Researcher: The surface this antibody Fv covers takes in an acidic loop, a proline-bearing loop and the partly hydrophobic stretch between them. The target is a Thoeris anti-defense 2-like domain-containing protein from Cytobacillus.

Target: MNIQEAAKKAKEQGKHIQRDTDGGWECIKIKPTDSSDRCILVVIDGPKVSKTKPNAQRRGWQPSASDIVANDWIVVD

Starting design: VH: EVQLVESGGGLVQPGGSLRLSCAASGLTLSKYAMSWVRQAPGKGLEWVSVFYKRGNTNNADSVKGRFTISRDNSKNTLYLQMNSLRAEDTAVYYCARDYGGLGMDVWGQGTTVTVSS VL: DIQMTQSPSSLSASVGDRVTITCRASQSFEFILNWYQQKPGKAPKLLIYAGDILQSGVPSRFSGSGSGTDFTLTISSLQPEDFAIYYCQEFDLYTKKSTFGPGTKVDIK

The two are predicted to dock like this:
Amino acid sequence: MNIQEAAKKAKEQGKHIQRDTDGGWECIKIKPTDSSDRCILVVIDGPKVSKTKPNAQRRGWQPSASDIVANDWIVVD
Amino acid sequence: EVQLVESGGGLVQPGGSLRLSCAASGLTLSKYAMSWVRQAPGKGLEWVSVFYKRGNTNNADSVKGRFTISRDNSKNTLYLQMNSLRAEDTAVYYCARDYGGLGMDVWGQGTTVTVSS
Amino acid sequence: DIQMTQSPSSLSASVGDRVTITCRASQSFEFILNWYQQKPGKAPKLLIYAGDILQSGVPSRFSGSGSGTDFTLTISSLQPEDFAIYYCQEFDLYTKKSTFGPGTKVDIK
């Protein structure tokens, strides 16, 4: 689906969006928000960590032009 | 136990070719991105190439058009084909498991490539 | 492409000192930043990934912080085994390329 459809559905369901492709997308997801944090990049897969360490997050994620026109967006938990 | 073993390094003349291998044990290469990183004598680390688990690849500009990364899933082995070698390609070459840019957590011990007349 | 700098290029410190190493990117936040340690004749070892996530088996005296273009590796109390070269590495989600910083050498004083 496109980014508009994915973001809309993810907001309705309290979920995240992700590109269904290589290049790090298999290890991150994006939380669309209406807050001052904007969209939040969330790390979901990486090298082994302490089980008490939370996932890293980065506020203010912005799509590239390629992300905006992409049709490979999916909704993920 | 996870292990990466590089091989295929050696002495080669400028303009020559060499193929490096990285044999994996304790992990299935097709489940991960894999990178080559090199280090010239007395110098820092330089990322060279990546093979993403779905088959897309990317190269550093310094080796673009000369180096080709590939993967043989049946042999659980990563390759780096190096063509048109130059003196500045002289380095220790490491392969590493790469979490799509979120860190390289398993490294081989390296194989040495020397490009000299 | 993103240019990475590290500061300082080298330092001398005593066991027990607090050491701070800075990595600076030429462009902000479209990348993921990792930290590595390398000892002579050895492969690099991942310490911290995604800015502040400590890899399993890495001592808690290592920590990462920072955002945007400026990132910091801190060693709270330097130990004898920490004398090494430290590299930051960025990954750009847009270009799908990586760049290492030039390294910071930490020597015993």

Modeller: Structures and outcomes here are all computed, not measured. H: and L: mark the heavy and light chains, each numbered sequentially, and unprefixed residues are the target's. CDR-H2 meets the D20 to G23 loop, while CDR-H3 and the light framework flank P47. Each candidate is built on and compared with the reference, the best design so far.

Researcher: What about H:G103P with L:I32M? The glycine grazes P47, and the isoleucine has no stable contact.

Modeller: The pair is predicted to be tolerated, and the reference stays. Neither new residue engages the target. L:F31 gains I28 and L:K96 bonds to the G23 backbone, but light-chain contacts with P47 and K48 are lost, so the changes may cancel.

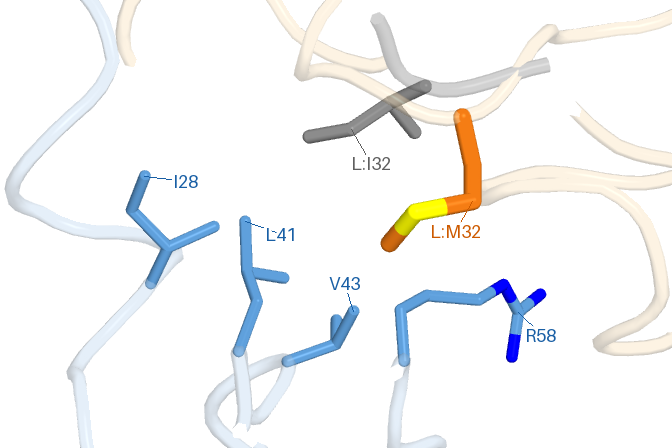
L:I32M near I28, L41, V43 and R58, with the old side chain gray, the new one orange and target residues blue. Throughout, dashed lines are the polar contacts of just the one model drawn; a bond that most other predictions lack is treated as absent in the text.

Researcher: And H:N56S, where the asparagine only brushes D22?

Modeller: It is level by the score and is not kept. Serine hydrogen-bonds to D22 and L:F31 reaches R58, but an exposed hydrogen bond may gain little over one to water.

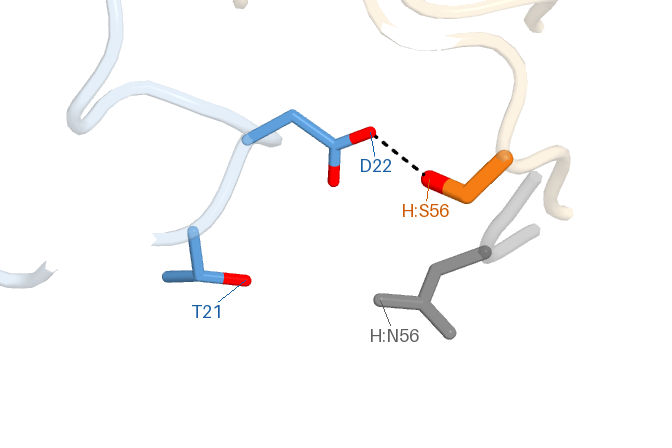
H:N56S beside T21 and D22.

Researcher: Take H:L102F with L:L93S. The heavy leucine rests on C27, the light one on G24 and I28.

Modeller: This candidate is predicted to bind more weakly. Phenylalanine adds I28 and V43, while serine holds nothing. Losing the light leucine's hydrophobic cover may outweigh that gain, though neither substitution is isolated.

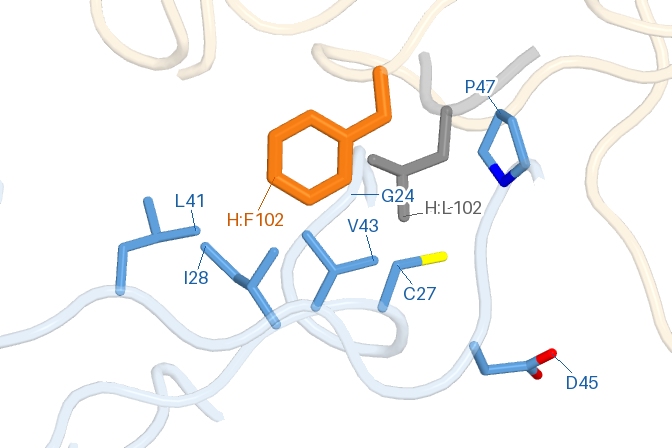
H:L102F with C27, I28, V43 and nearby target residues.

Researcher: H:Y52 lies against D22 and G23. What does H:Y52D do?

Modeller: It is predicted to be severely damaging. No reliable pose emerges, so there are no contacts to read. Plausibly, removing the ring and placing a negative charge beside D22 both hurt.

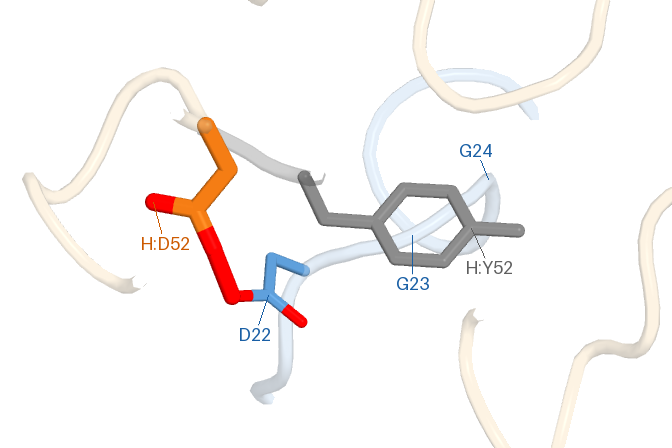
H:Y52D near D22, G23 and G24.

Researcher: Suppose H:Y52W comes with H:Y99F, whose tyrosine covers D45, G46 and P47.

Modeller: The score is essentially unchanged, as is the reference. Both new rings keep their predecessors' partners, suggesting that a flat aromatic face matters more than the hydroxyl. Glycine, lacking a side chain, lets a ring approach the backbone closely.

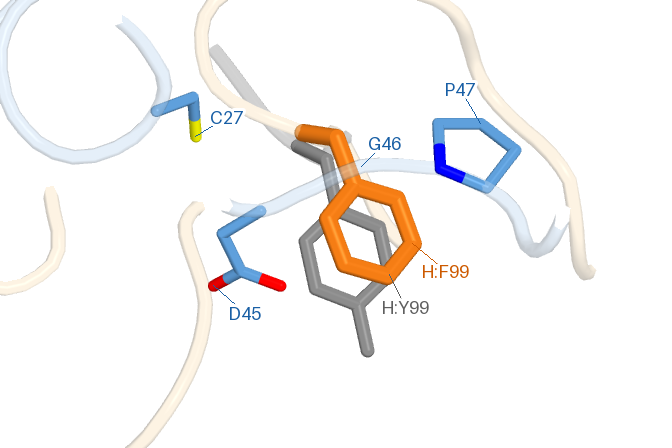
H:Y99F with C27, D45, G46 and P47.

Researcher: How about L:F29V? That phenylalanine makes no lasting target contact.

Modeller: It is predicted to be tolerated, without displacing the reference. Valine also stays clear of the target. L:F31 picks up L41 and L:L93 picks up W25, with no evident benefit.

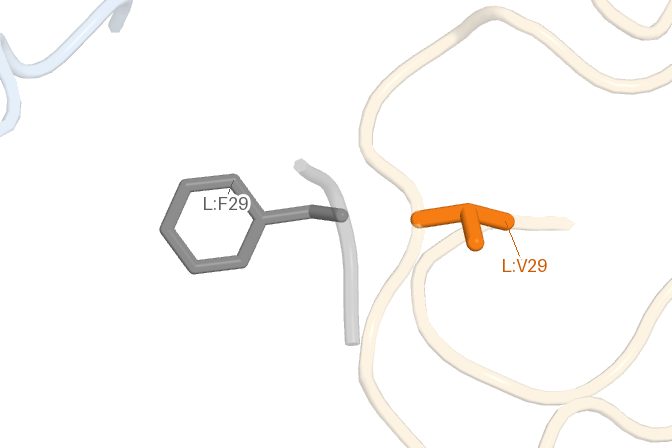
L:F29V, with the old binder overlaid on the new pose and no target residue close enough to draw.

Researcher: What of H:Y52K, replacing the ring on D22 and G23?

Modeller: That is inferior by the score. Lysine touches D22 without a salt bridge and leaves G23, although L:K96 bonds to that glycine's backbone. Since both charges fare poorly here and tryptophan is tolerated, the position probably needs a ring.

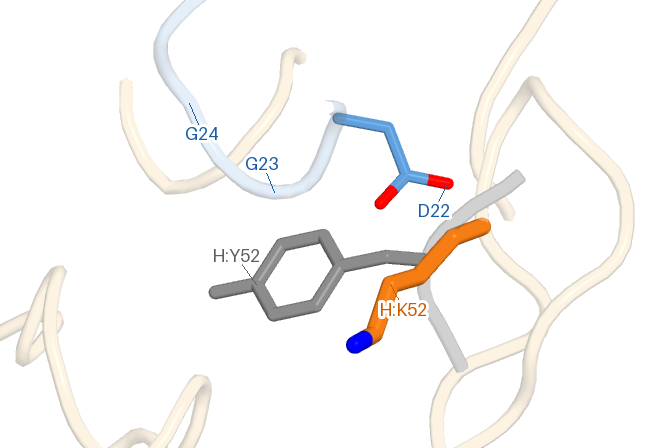
H:Y52K near D22, G23 and G24.

Researcher: Consider H:Y99I with L:Y49M. The heavy tyrosine covers D45 to P47; the light one touches G46, P47 and V49 and bonds to the P47 backbone.

Modeller: Weaker binding is predicted. The pose shifts, isoleucine moves to C27, and methionine hardly reaches P47. L:L46 and L:S56 lose their hold on that loop, while CDR-H2 gains contacts with E26. Rings stack well on proline, so removing both likely loosens this side, with each one's share unknown.

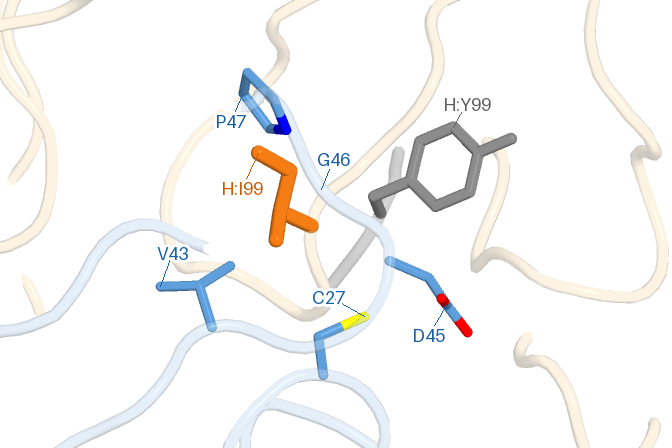
H:Y99I with C27, V43, D45, G46 and P47.

Researcher: And H:D105R with L:L93G? The aspartate sits against P47, the leucine against G24 and I28.

Modeller: Together they are predicted to be damaging. Arginine only skims V43 and G46, and glycine has no stable contact. The binder shifts, bringing L:E30 to S64 but pulling H:Y99 and L:L46 off P47 and breaking the L:Y49 hydrogen bond. A bulky arginine, the missing leucine or both could be responsible.

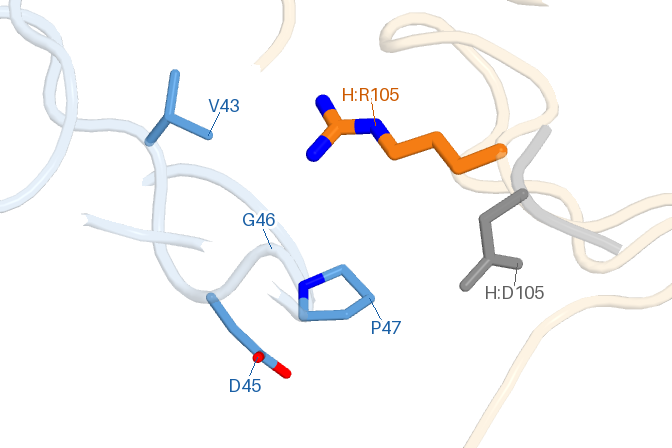
H:D105R near V43, D45, G46 and P47.

Researcher: What if H:Y52K accompanies H:Y99F, changing the tyrosines on D22 and G23 and on D45 to P47?

Modeller: The candidate is inferior by the score. Both new residues keep those partners, and L:K96 bonds to G23, but L:S56 leaves K48. Lysine is the likelier cause, since it hurts alone and H:Y99F is tolerated alongside tryptophan. Merely touching the same residues apparently cannot replace a ring.

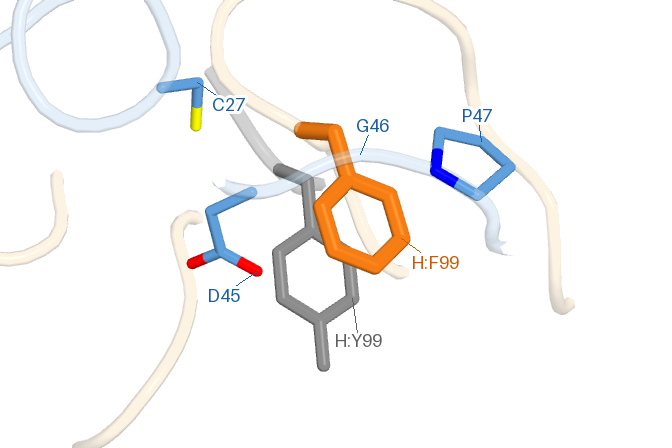
H:Y99F beside C27, D45, G46 and P47.

Researcher: Now pair H:N56S with L:Y94D. The asparagine grazes D22, and the tyrosine leans on S64.

Modeller: This is predicted to bind more tightly and becomes the reference. Serine bonds to D22 through both side chain and backbone, and H:G55 joins in. L:L93 gains W25, and L:K96 bonds to G23. The new aspartate hydrogen-bonds to S64, despite the like charge of nearby D67. Because serine alone is neutral, the aspartate seems to contribute, by itself or through the pairing.

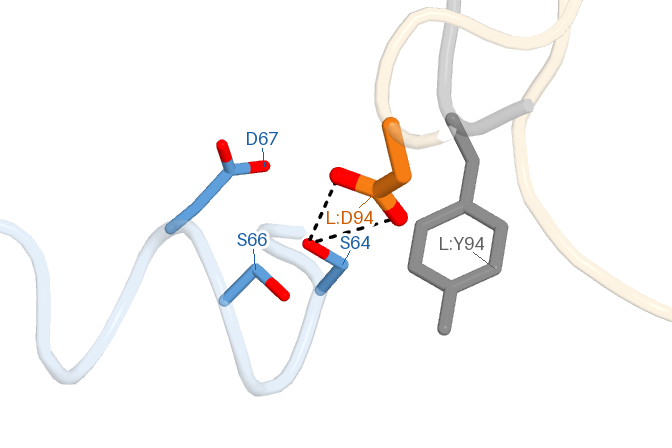
L:Y94D with S64, S66 and D67.

Researcher: L:E30 makes only glancing contact with R58, W61 and Q62. How does L:E30F fare?

Modeller: It ties by the score, so the reference stands. The ring spreads over L41, R58, G60 and W61. Perhaps that packing only offsets losing a negative charge near R58.

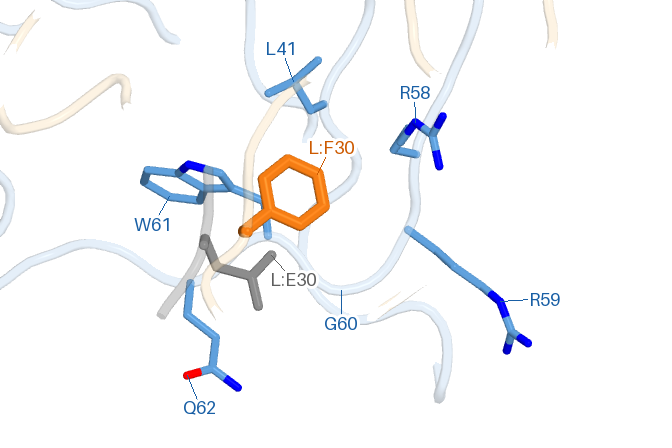
L:E30F with L41, R58, R59, G60, W61 and Q62.

Researcher: Then L:E30F with L:I32F, from that same glutamate and an isoleucine just brushing R58?

Modeller: The combination is predicted to be advantageous and is carried forward. L:F30 covers the same patch, L:F32 reaches I28, and the H:K53 backbone bonds to D22, although H:L102 leaves C27 and L:F91 leaves G23. L:I32F makes the difference in this setting, probably by extending the hydrophobic cover. Whether it helps without L:F30 is unknown.

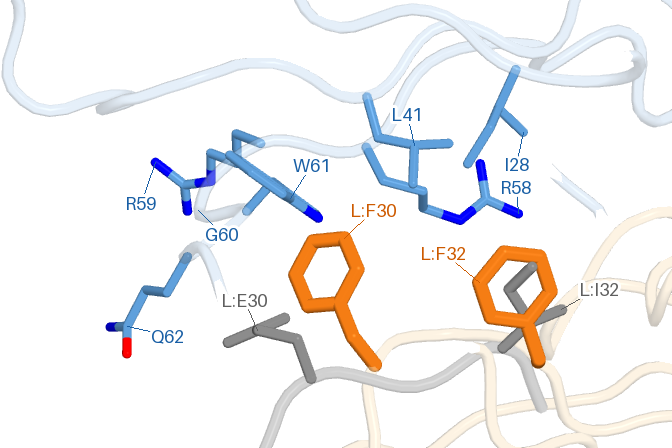
L:E30F and L:I32F with I28, L41, R58, W61 and neighbouring target residues.

Researcher: What about H:A33R with L:I53V? The alanine scarcely meets E26, and the isoleucine rests on V49.

Modeller: Much weaker binding is predicted. Arginine forms a salt bridge with E26, but valine only grazes V49 and the target's K53. L:S56 loses its backbone bond to K48, and L:K96 switches from the G23 backbone to that of D22. Crowding by arginine or thinner packing may matter, but the contacts do not fully explain so large a drop.

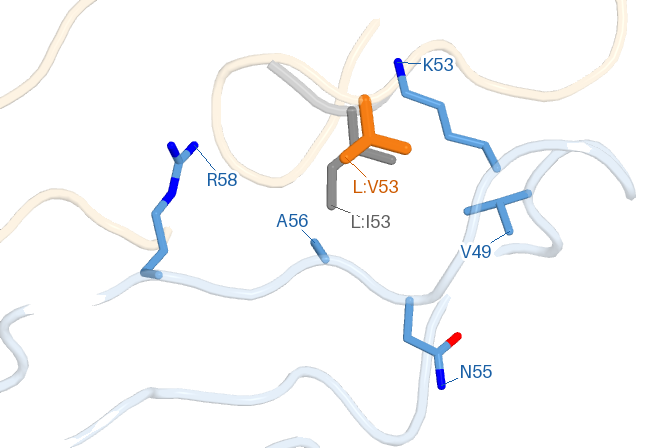
L:I53V near the target's V49, K53, N55, A56 and R58.

Researcher: And L:F31I with L:K96Q? The phenylalanine lies on R58, while the lysine touches G23 and bonds to its backbone.

Modeller: Both together are predicted to be tolerated, and neither is kept. Isoleucine retains R58, and glutamine stays on G23 while bonding to the G24 backbone. Packing elsewhere grows on G24, E26 and C27 and shrinks on V49. Each replacement seems able to fill its predecessor's role.

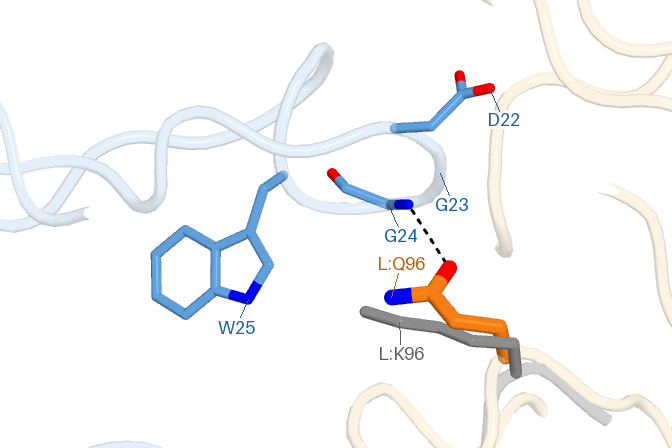
L:K96Q with D22, G23, G24 and W25.

Researcher: What happens with L:F29I, at that phenylalanine with no stable target contact?

Modeller: It is superior by the score and becomes the reference. Isoleucine has no stable contact either, but L:F32 moves from I28 to L41 and L:Y49 releases V49. The contacts leave the gain unexplained. Reshaping of CDR-L1 is possible, though valine here is neutral in the starting background.

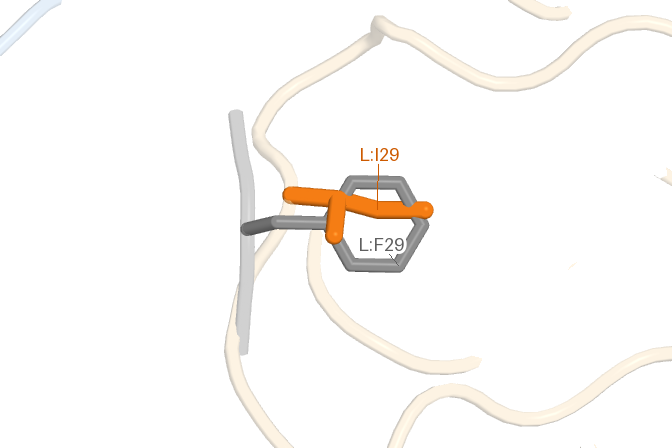
L:F29I, with no target residue near enough to draw.

Researcher: Which design is best overall?

Modeller: That candidate, carrying H:N56S, L:F29I, L:E30F, L:I32F and L:Y94D. It is far superior to the start by the score, and its interface is predicted with confidence.

Final design: VH: EVQLVESGGGLVQPGGSLRLSCAASGLTLSKYAMSWVRQAPGKGLEWVSVFYKRGSTNNADSVKGRFTISRDNSKNTLYLQMNSLRAEDTAVYYCARDYGGLGMDVWGQGTTVTVSS VL: DIQMTQSPSSLSASVGDRVTITCRASQSIFFFLNWYQQKPGKAPKLLIYAGDILQSGVPSRFSGSGSGTDFTLTISSLQPEDFAIYYCQEFDLDTKKSTFGPGTKVDIK

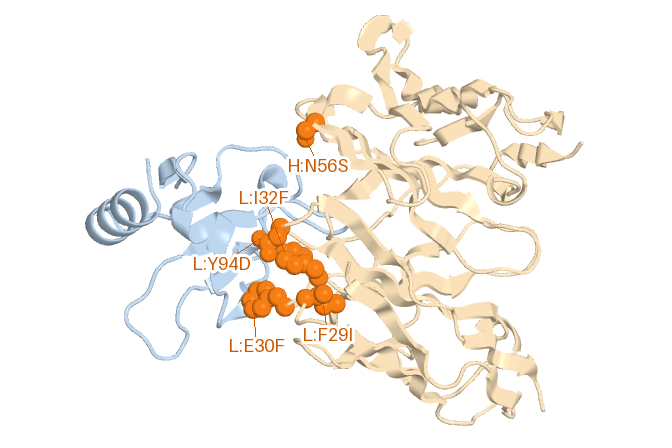
The final complex, with the target pale blue, the binder pale orange and side chains that differ from the start as orange spheres.

Researcher: So what does this target want from a binder?

Modeller: At the acidic loop, the predictions favor an aromatic H:52 over D22 and G23, with H:R54 pairing with D20 and a serine at H:56 joining the backbone hydrogen bonds to D22. Around P47, they favor keeping rings at H:99 and L:49, supported by H:D105 and L:L46.

Between those loops, they favor hydrophobic cover: L:L93 on G24, W25 and I28, and phenylalanines together at L:30 and L:32 on the patch around L41, with isoleucine at L:29 away from the contact surface. L:D52 pairs with R58, L:96 suits a hydrogen-bond donor to the glycine backbone, and L:D94 bonds to S64 in the design that also has H:S56.

They disfavor either charge at H:52 and the removal of both rings around P47. Shrinking L:93 or L:53, or putting arginine at H:33 or H:105, is also suspect, though each appears only in a paired substitution. An extra salt bridge or hydrogen bond does not by itself ensure tighter predicted binding.